Engineer: The target is a polymerase beta nucleotidyltransferase domain-containing protein from unclassified Candidatus Rokubacteria. Its site is mostly helical, with a row of aromatic side chains, and the binder is an 85-residue minibinder.

Target sequence: MYPVMGAGQVAPQEIVSARIAQVLSAFPQVEGGYLFGSFLEREDFRDIDVALRFSEAAGSPAVLRKLASRIGRELEKALSPRREVDVRILNAAPVAFQHAVVKRGKSVFVRDEARRIRYEAALLSAYLDYQETLEWFNRRFLAGIP

Starting binder: SEREEKKKELIREMGEELYEEGKMSKEDMELFIMMGEMVVNQKAPISELKLFVRKFVKSIMGLSEETVKEIEERFDEKARRILSQ

Predicted starting complex, target first:
């Protein structure tokens, strides 16, 4: 049972995470959601960064951006005290960003655990490939620079 | 050289197109162009410039193999115009 909170009080991370999961569960296109960024590092931060993975059937990049904007507004409405929510789309995001979210962020919503496991396994493979590409570029084009 | 400037223009055009299509952020487009121009400045053959494009869109951007193949075809068409001039 939570005490009555005055203006400006910050809800615990577990309450925020549960509320986010509740909102995301209502959007069938959402496969998973993660908290990331400074909210995880500070208890009193105003902004919340949420990364969303959508199903392949959810639509084009333009459709995903509109859906993400709508979800962001619903998340802001659902949080007390009200918090600004920045929604990022994981689908087709740069590999390093996706990897950072998965490794350093907090999973707050999963629609299907088997699909999450497959996604994260594929992402780890992609991240190793990303690292090799950076090493190749450095070796081939930057190798004379200490 | 005139050929090197055309190769840089090819890279800039591709980066701008991918940004307009929503496949890159503006920051990723700028990085792609910067790295691509470094490849050209090192006198890399056009096949190695193509390899750079593939590695960037596949490995850094994480685009699907289908999309990567389409981008490679676009590279080849642009490269043919440079070589035919």
């Amino acid at each position: 049972m939570y005490p009555v909170m005055g203006a400006g009080q910050v809800a615990p991370q577990e309450i925020v995470s549960a509320r986010i999961a509740q909102v995301l569960s209502a959007f069938p296109q959402v496969e998973g959601g993660y908290l990331f960024g400074s909210f995880l590092e500070r208890e009193d931060f105003r902004d919340i960064d949420v990364a969303l993975r959508f199903s392949e059937a959810a639509g084009s990049p333009a459709v995903l951006r509109k859906l993400a904007s709508r979800i962001g507004r619903e998340l802001e409405k659902a949080l007390s005290p009200r918090r600004e929510v920045d929604v990022r789309i994981l689908n087709a995001a740069p590999v390093a960003f996706q990897h950072a979210v998965v490794k350093r962020g907090k999973s707050v919503f999963v629609r299907d655990e088997a699909r999450r496991i497959r996604y994260e396994a594929a992402l780890l493979s992609a991240y190793l490939d990303y690292q090799e590409t950076l090493e190749w570029f450095n070796r081939r084009f930057l190798a004379g620079i200490p | 050289s005139e050929r090197e400037e055309k190769k840089k223009e090819l890279i800039r055009e591709m980066g701008e197109e991918l940004y307009e299509e929503g496949k890159m952020s503006k920051e990723d487009m700028e990085l792609f162009i910067m790295m691509g121009e470094m490849v050209v400045n090192q006198k890399a053959p056009i096949s190695e410039l193509k390899l750079f494009v593939r590695k960037f869109v596949k490995s850094i951007m994480g685009l699907s193999e289908e999309t990567v193949k389409e981008i490679e075809e676009r590279f080849d068409e642009k490269a043919r115009r440079i070589l035919s001039q």

How should I read the outcomes?

Analyst: As predictions. Structures and effects alike come from computed assessments of the interface, not from experiments. Each design is compared with the parent, meaning the best binder so far.

Engineer: Start with V39→I in the binder. The valine rests against the target's F137 and F141.

Analyst: Predicted affinity decreases sharply, and the model finds no reliable bound arrangement. Isoleucine is only one carbon larger, so space beside those rings may be tight.

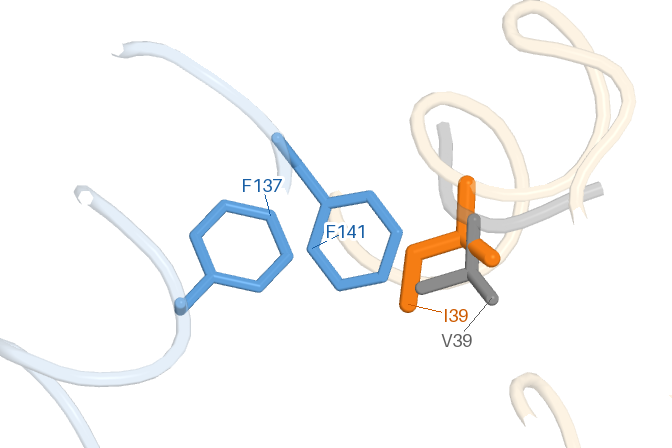
V39→I beside target F137 and F141, with the old side chain gray, the new one orange and target residues blue. Here and below, any dashes link polar atoms that lie close in one sampled model; a bond that most other predictions lack is treated as absent in the text.

Engineer: What about D28→N with K58→I? D28 grazes target P94, and K58 has no lasting contact.

Analyst: The pair is strongly disfavored by the calculation. Its placement is uncertain, and either lost charge could be responsible.

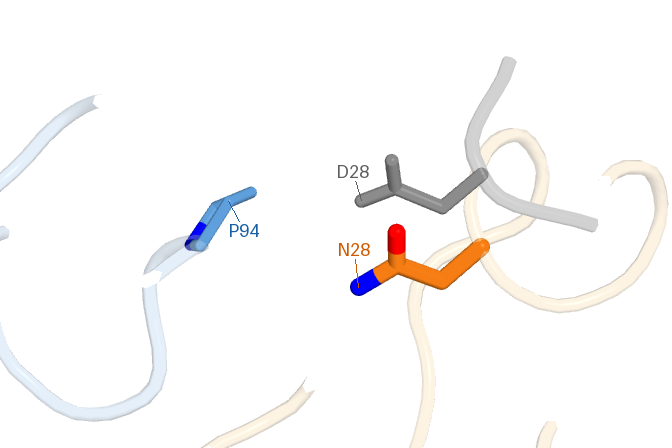
D28→N near target P94.

Engineer: And S25→D, at a loop serine with no stable hold on the target?

Analyst: That is predicted to boost binding, and it becomes the parent. The aspartate has no steady partner either, so contacts don't explain the gain.

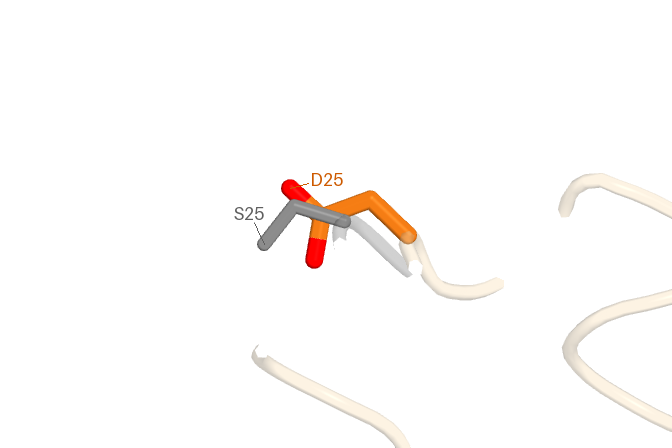
S25→D, with no target residue near enough to draw.

Engineer: Next come V39→A, Q42→K and S59→G. V39 meets target F137 and F141, Q42 leans on F141, and S59 hydrogen-bonds to target D129 and T133.

Analyst: This design is far less likely to bind, by the model, and has no dependable pose. It trims a hydrophobic contact, adds a charge and removes a hydroxyl, any of which might matter.

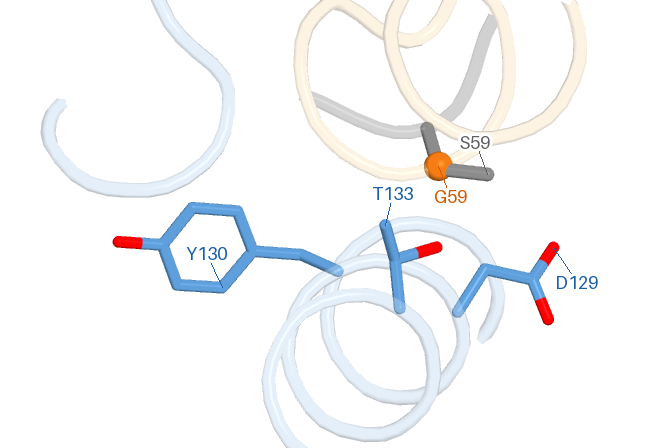
S59→G with target D129, Y130 and T133.

Engineer: What does S59→G do alone, at that same contact with D129 and T133?

Analyst: It is predicted to diminish binding greatly, leaving the complex unresolved. This parent may depend on the serine's hydrogen bonds, or glycine may loosen its third helix.

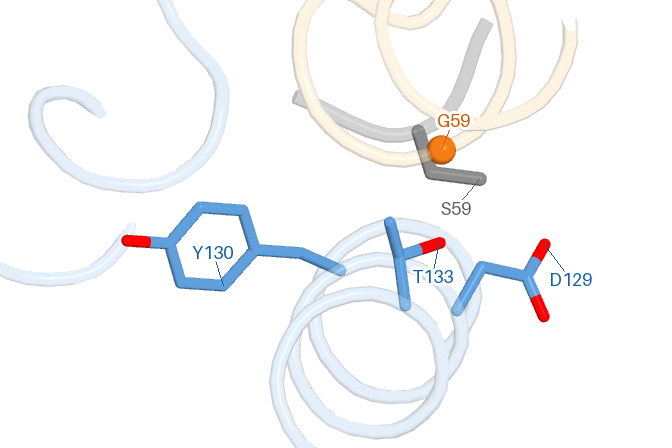
S59→G beside target D129, Y130 and T133.

Engineer: How about V39→I with D25 present? The valine still contacts target F137 and F141.

Analyst: Again, predicted affinity decreases steeply. Isoleucine keeps both contacts and binder Q42 gains a hydrogen bond to the F141 backbone, but binder K55 leaves target T133 and S59 loses its bond to D129. The extra bulk may shift how the binder sits.

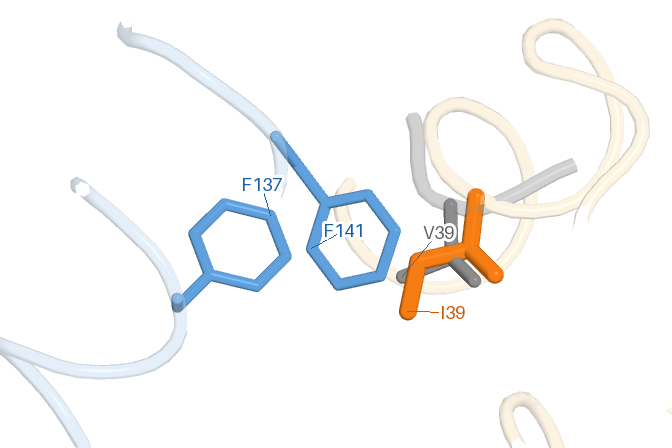
V39→I against target F137 and F141.

Engineer: Take F52→M, S59→H and I60→Y. F52 lies against target W136 and F137, and S59 bonds to D129 and T133. I60 contacts target Y130 and T133, with a backbone hydrogen bond to V95.

Analyst: The calculation heavily disfavors them and gives no trustworthy placement. Two new rings might crowd the target helix, though the lost phenylalanine could also contribute.

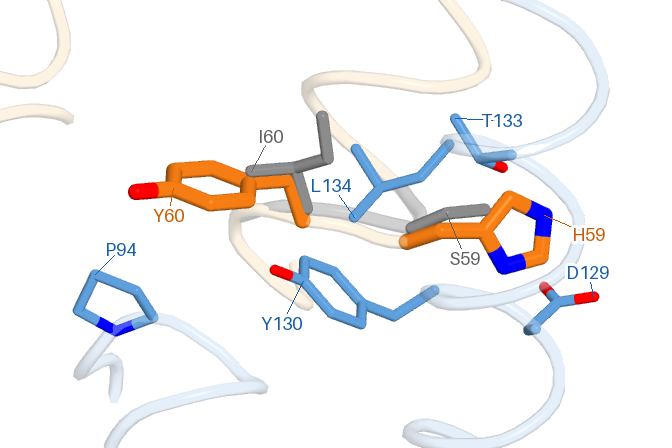
I60→Y and S59→H laid onto the parent's pose, with target P94, D129, Y130, T133 and L134.

Engineer: And Q42→L with L51→W? The originals touch target F141 and W136, respectively.

Analyst: Binding is much less likely, by the model, and no clear pose emerges. Tryptophan may be too bulky beside W136, but its effect isn't isolated.

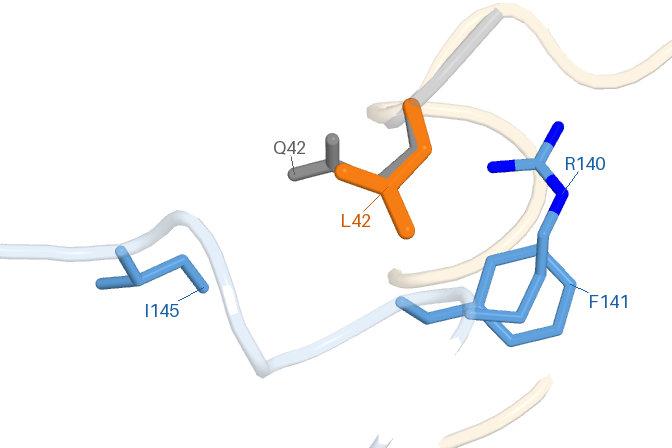
Q42→L laid onto the parent's pose, with target R140, F141 and I145.

Engineer: What of E48→F and S59→L? E48 forms a salt bridge with target R140 and touches F141, while S59 bonds to D129 and T133.

Analyst: Predicted affinity drops a long way, with no settled complex. Neither hydrophobic replacement can supply those polar interactions, a plausible cause.

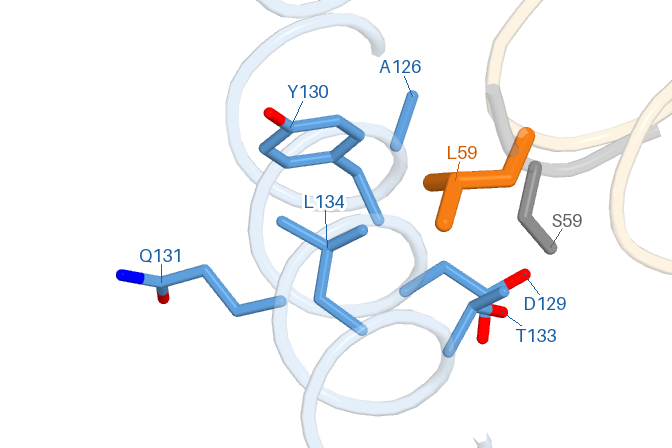
S59→L laid onto the parent's pose, with target residues including D129, Y130 and T133.

Engineer: Suppose S59→V accompanies I60→Y, where the old pair covers target D129, Y130 and T133.

Analyst: Together they are predicted to diminish binding severely. The new contacts are uncertain, but valine lacks the hydroxyl, and tyrosine may not fit the isoleucine's space.

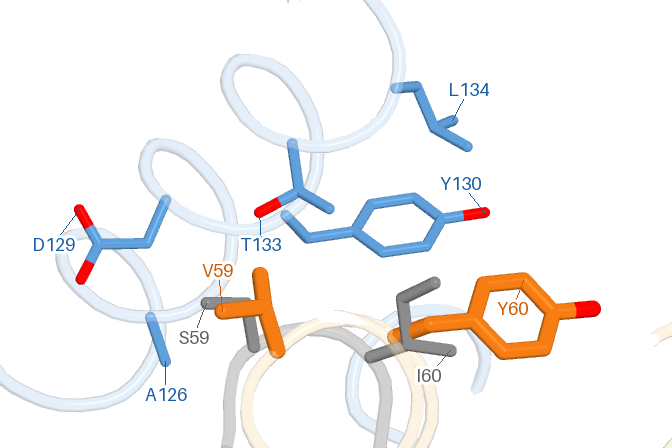
S59→V and I60→Y with target A126, D129, Y130, T133 and L134.

Engineer: Then D28→Y with E48→F? D28 skims target P94, and E48 pairs with R140.

Analyst: That design is strongly disfavored by the calculation and can't be placed reliably. Both designs containing F48 fare poorly, which suggests the salt bridge matters, although each carries another replacement.

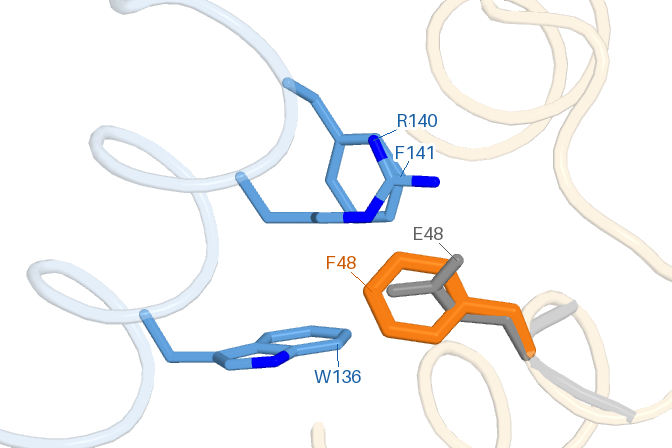
E48→F laid onto the parent's pose, with target W136, R140 and F141.

Engineer: How does M34→S fare? This methionine in the second helix has no consistent target contact.

Analyst: Predicted affinity is about unchanged, so the parent stays. Serine also finds no partner, and binder K55 loses its contact with target T133 at little apparent cost.

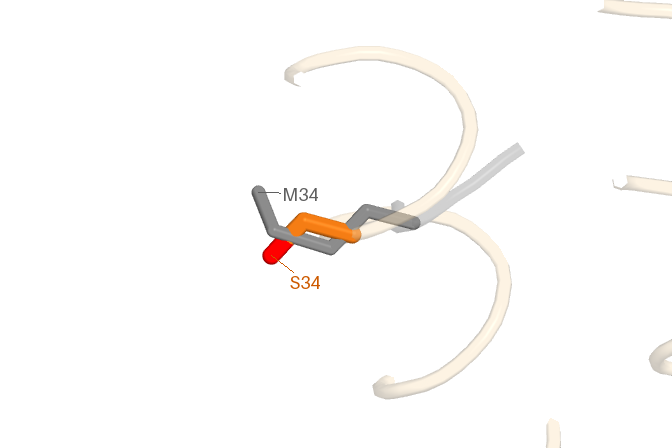
M34→S, with no target residue close enough to show.

Engineer: Consider V39→F, P45→A and S59→N. V39 sits on target F137 and F141, loop residue P45 has no regular contact, and S59 bonds to D129 and T133.

Analyst: By the model, this is far less likely to bind, and its pose is doubtful. Crowding at position 39 would agree with the isoleucine results, but the other replacements may contribute.

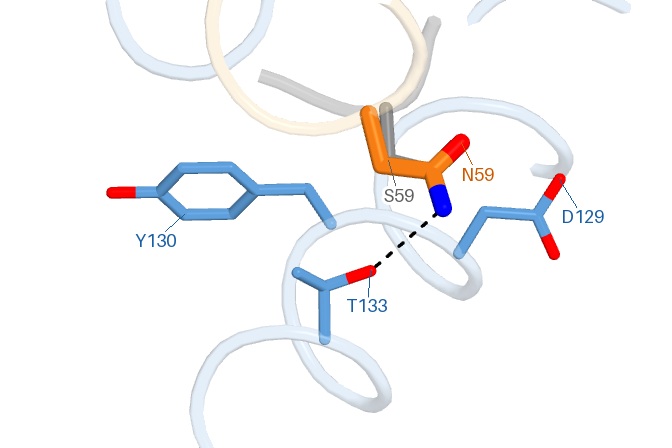
S59→N near target D129, Y130 and T133.

Engineer: What about F52→V alone, where the ring meets target W136 and F137?

Analyst: Predicted affinity decreases greatly. Valine still reaches both and adds F141, whose backbone gains a hydrogen bond from binder Q42. Those contacts don't explain the loss, but a small branched side chain probably fills the space less well and suits a helix less.

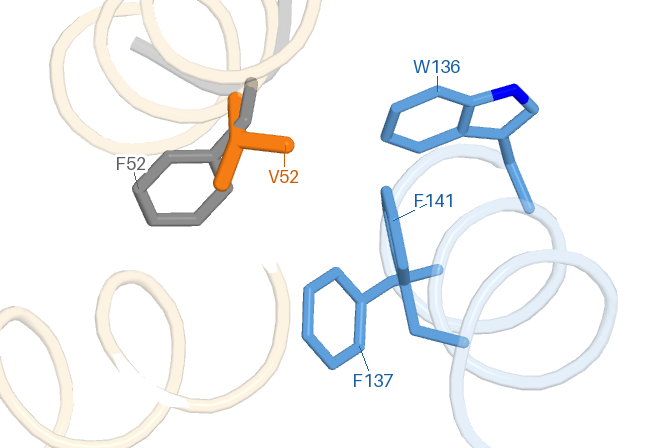
F52→V among target W136, F137 and F141.

Engineer: And A44→V, E48→N and K55→H? A44 brushes target R140 and F141 from a loop, E48 pairs with R140, and K55 lies along T133 and W136.

Analyst: They are predicted to diminish binding substantially, with no credible pose. Neutral asparagine cannot keep the salt bridge, which is one possible cause among several.

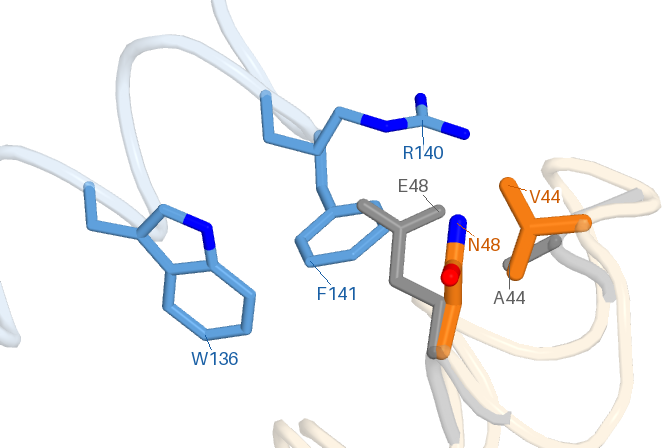
E48→N and A44→V laid onto the parent's pose, with target W136, R140 and F141.

Engineer: Now D28→A, M38→I and L63→F. D28 just reaches target P94, M38 contacts F137 and L142, and loop residue L63 has no steady partner.

Analyst: Predicted affinity increases, and all three carry forward. A28 settles against P94, I38 keeps the methionine's partners, and F63 makes no lasting contact. Binder D25 now forms a salt bridge with target R88 and a backbone hydrogen bond with A92, while the backbone of binder Y19 bonds to target R65.

Some contacts go: binder F52 with W136, K55 with T133, and the S59 hydrogen bond to D129. A small nonpolar alanine may let the nearby loop approach the target, but no single replacement can take the credit.

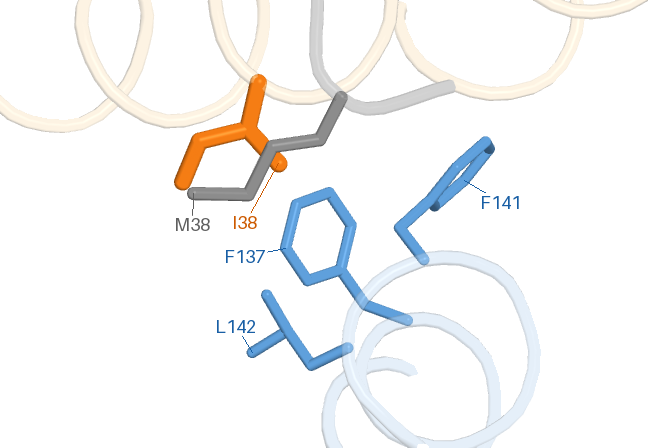
M38→I with target F137, F141 and L142.

Engineer: What happens with K23→Y and S59→G? Loop residue K23 lightly touches target N91 and A92. S59 contacts D129 and T133, hydrogen-bonding only to T133.

Analyst: The pair is favored by the calculation and becomes the parent. Y23 rests on target P61, while G59 only skims the surface around D129, Y130 and T133. Aromatic rings pair well with proline, which may offset the lost serine. Glycine alone is very costly in the earlier parent, so the added anchoring around D25 may also make the serine less necessary.

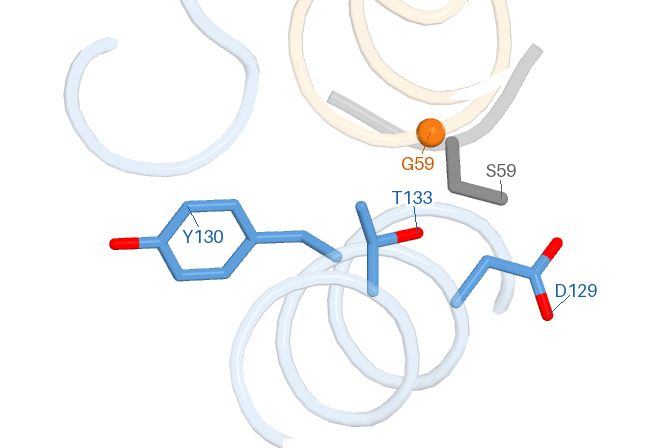
S59→G alongside target D129, Y130 and T133.

Engineer: How about E48→D with M61→S? E48 pairs with target R140 and touches F141, and binder M61 covers target A93 and P94.

Analyst: Predicted affinity falls sharply, and the bound arrangement is unclear. Aspartate keeps the charge but may not reach R140, while serine gives up nonpolar surface. Either could account for it.

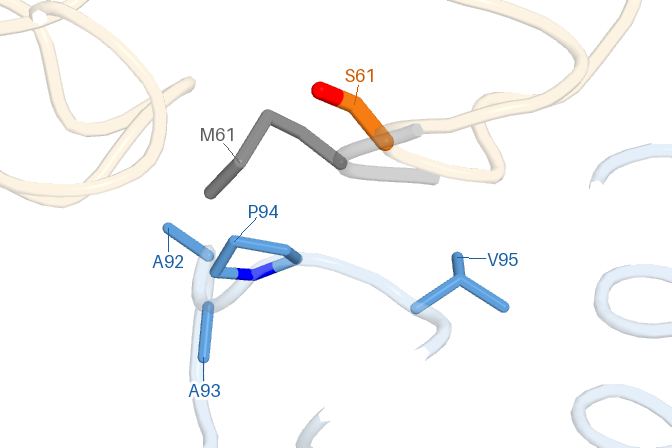
M61→S by target A92, A93, P94 and V95.

Engineer: And E21→R, in the first helix? Its backbone hydrogen-bonds to that of target A62.

Analyst: The calculation is essentially indifferent, so E21 stays. Arginine keeps the bond, and reversing the charge probably matters little because the contact uses the backbone.

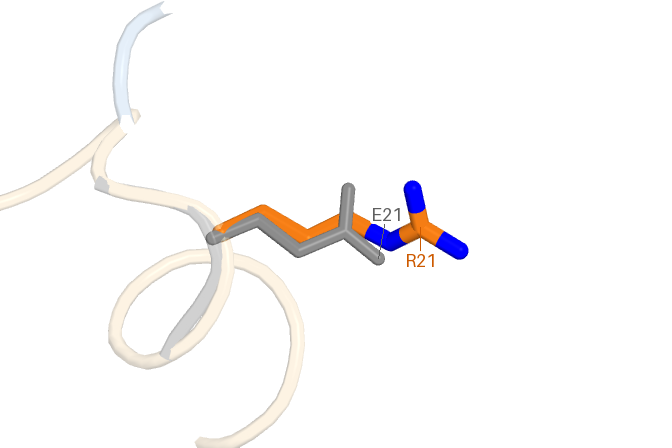
E21→R, with no target residue near enough to draw.

Engineer: Which design is best overall?

Analyst: The one carrying K23→Y, S25→D, D28→A, M38→I, S59→G and L63→F. Its predicted binding is far better than the start's, and its interface is modelled with confidence.

Its sequence is: SEREEKKKELIREMGEELYEEGYMDKEAMELFIMMGEIVVNQKAPISELKLFVRKFVKGIMGFSEETVKEIEERFDEKARRILSQ

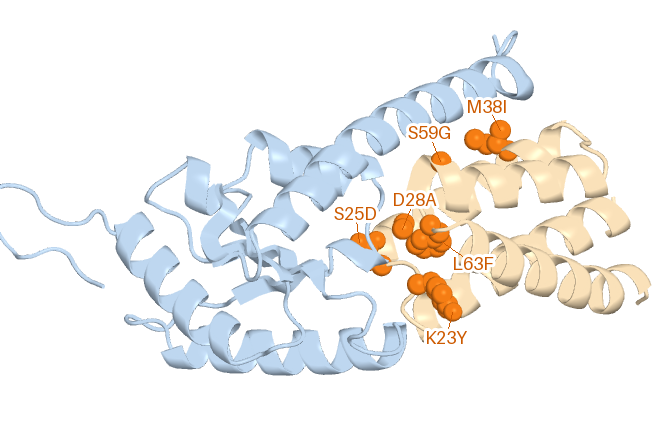
The whole final complex, with the target pale blue, the binder pale orange and side chains that differ from the start as orange spheres.

Engineer: So what does this target want from a binder?

Analyst: The predictions favor closely fitted hydrophobic cover for target W136, F137, F141 and L142, supplied by binder M35, I38, V39, L51 and F52 and flanked by Q42 and K55. Size matters there, as isoleucine at 39 and valine at 52 are each strongly disfavored. Glutamate at 48 for target R140, isoleucine at 60 for Y130 and T133, and methionine at 61 for A93 and P94 also look worth keeping, though that evidence comes from combined replacements.

Across the rest of the site, the favored designs offer acidic residues at 25 and 27 to target R88, a small nonpolar one at 28 to P94, and an aromatic at 23 to P61. The predictions argue against combinations that remove the R140 salt bridge or enlarge positions 59 and 60, and they accept glycine at 59 only alongside added contacts elsewhere.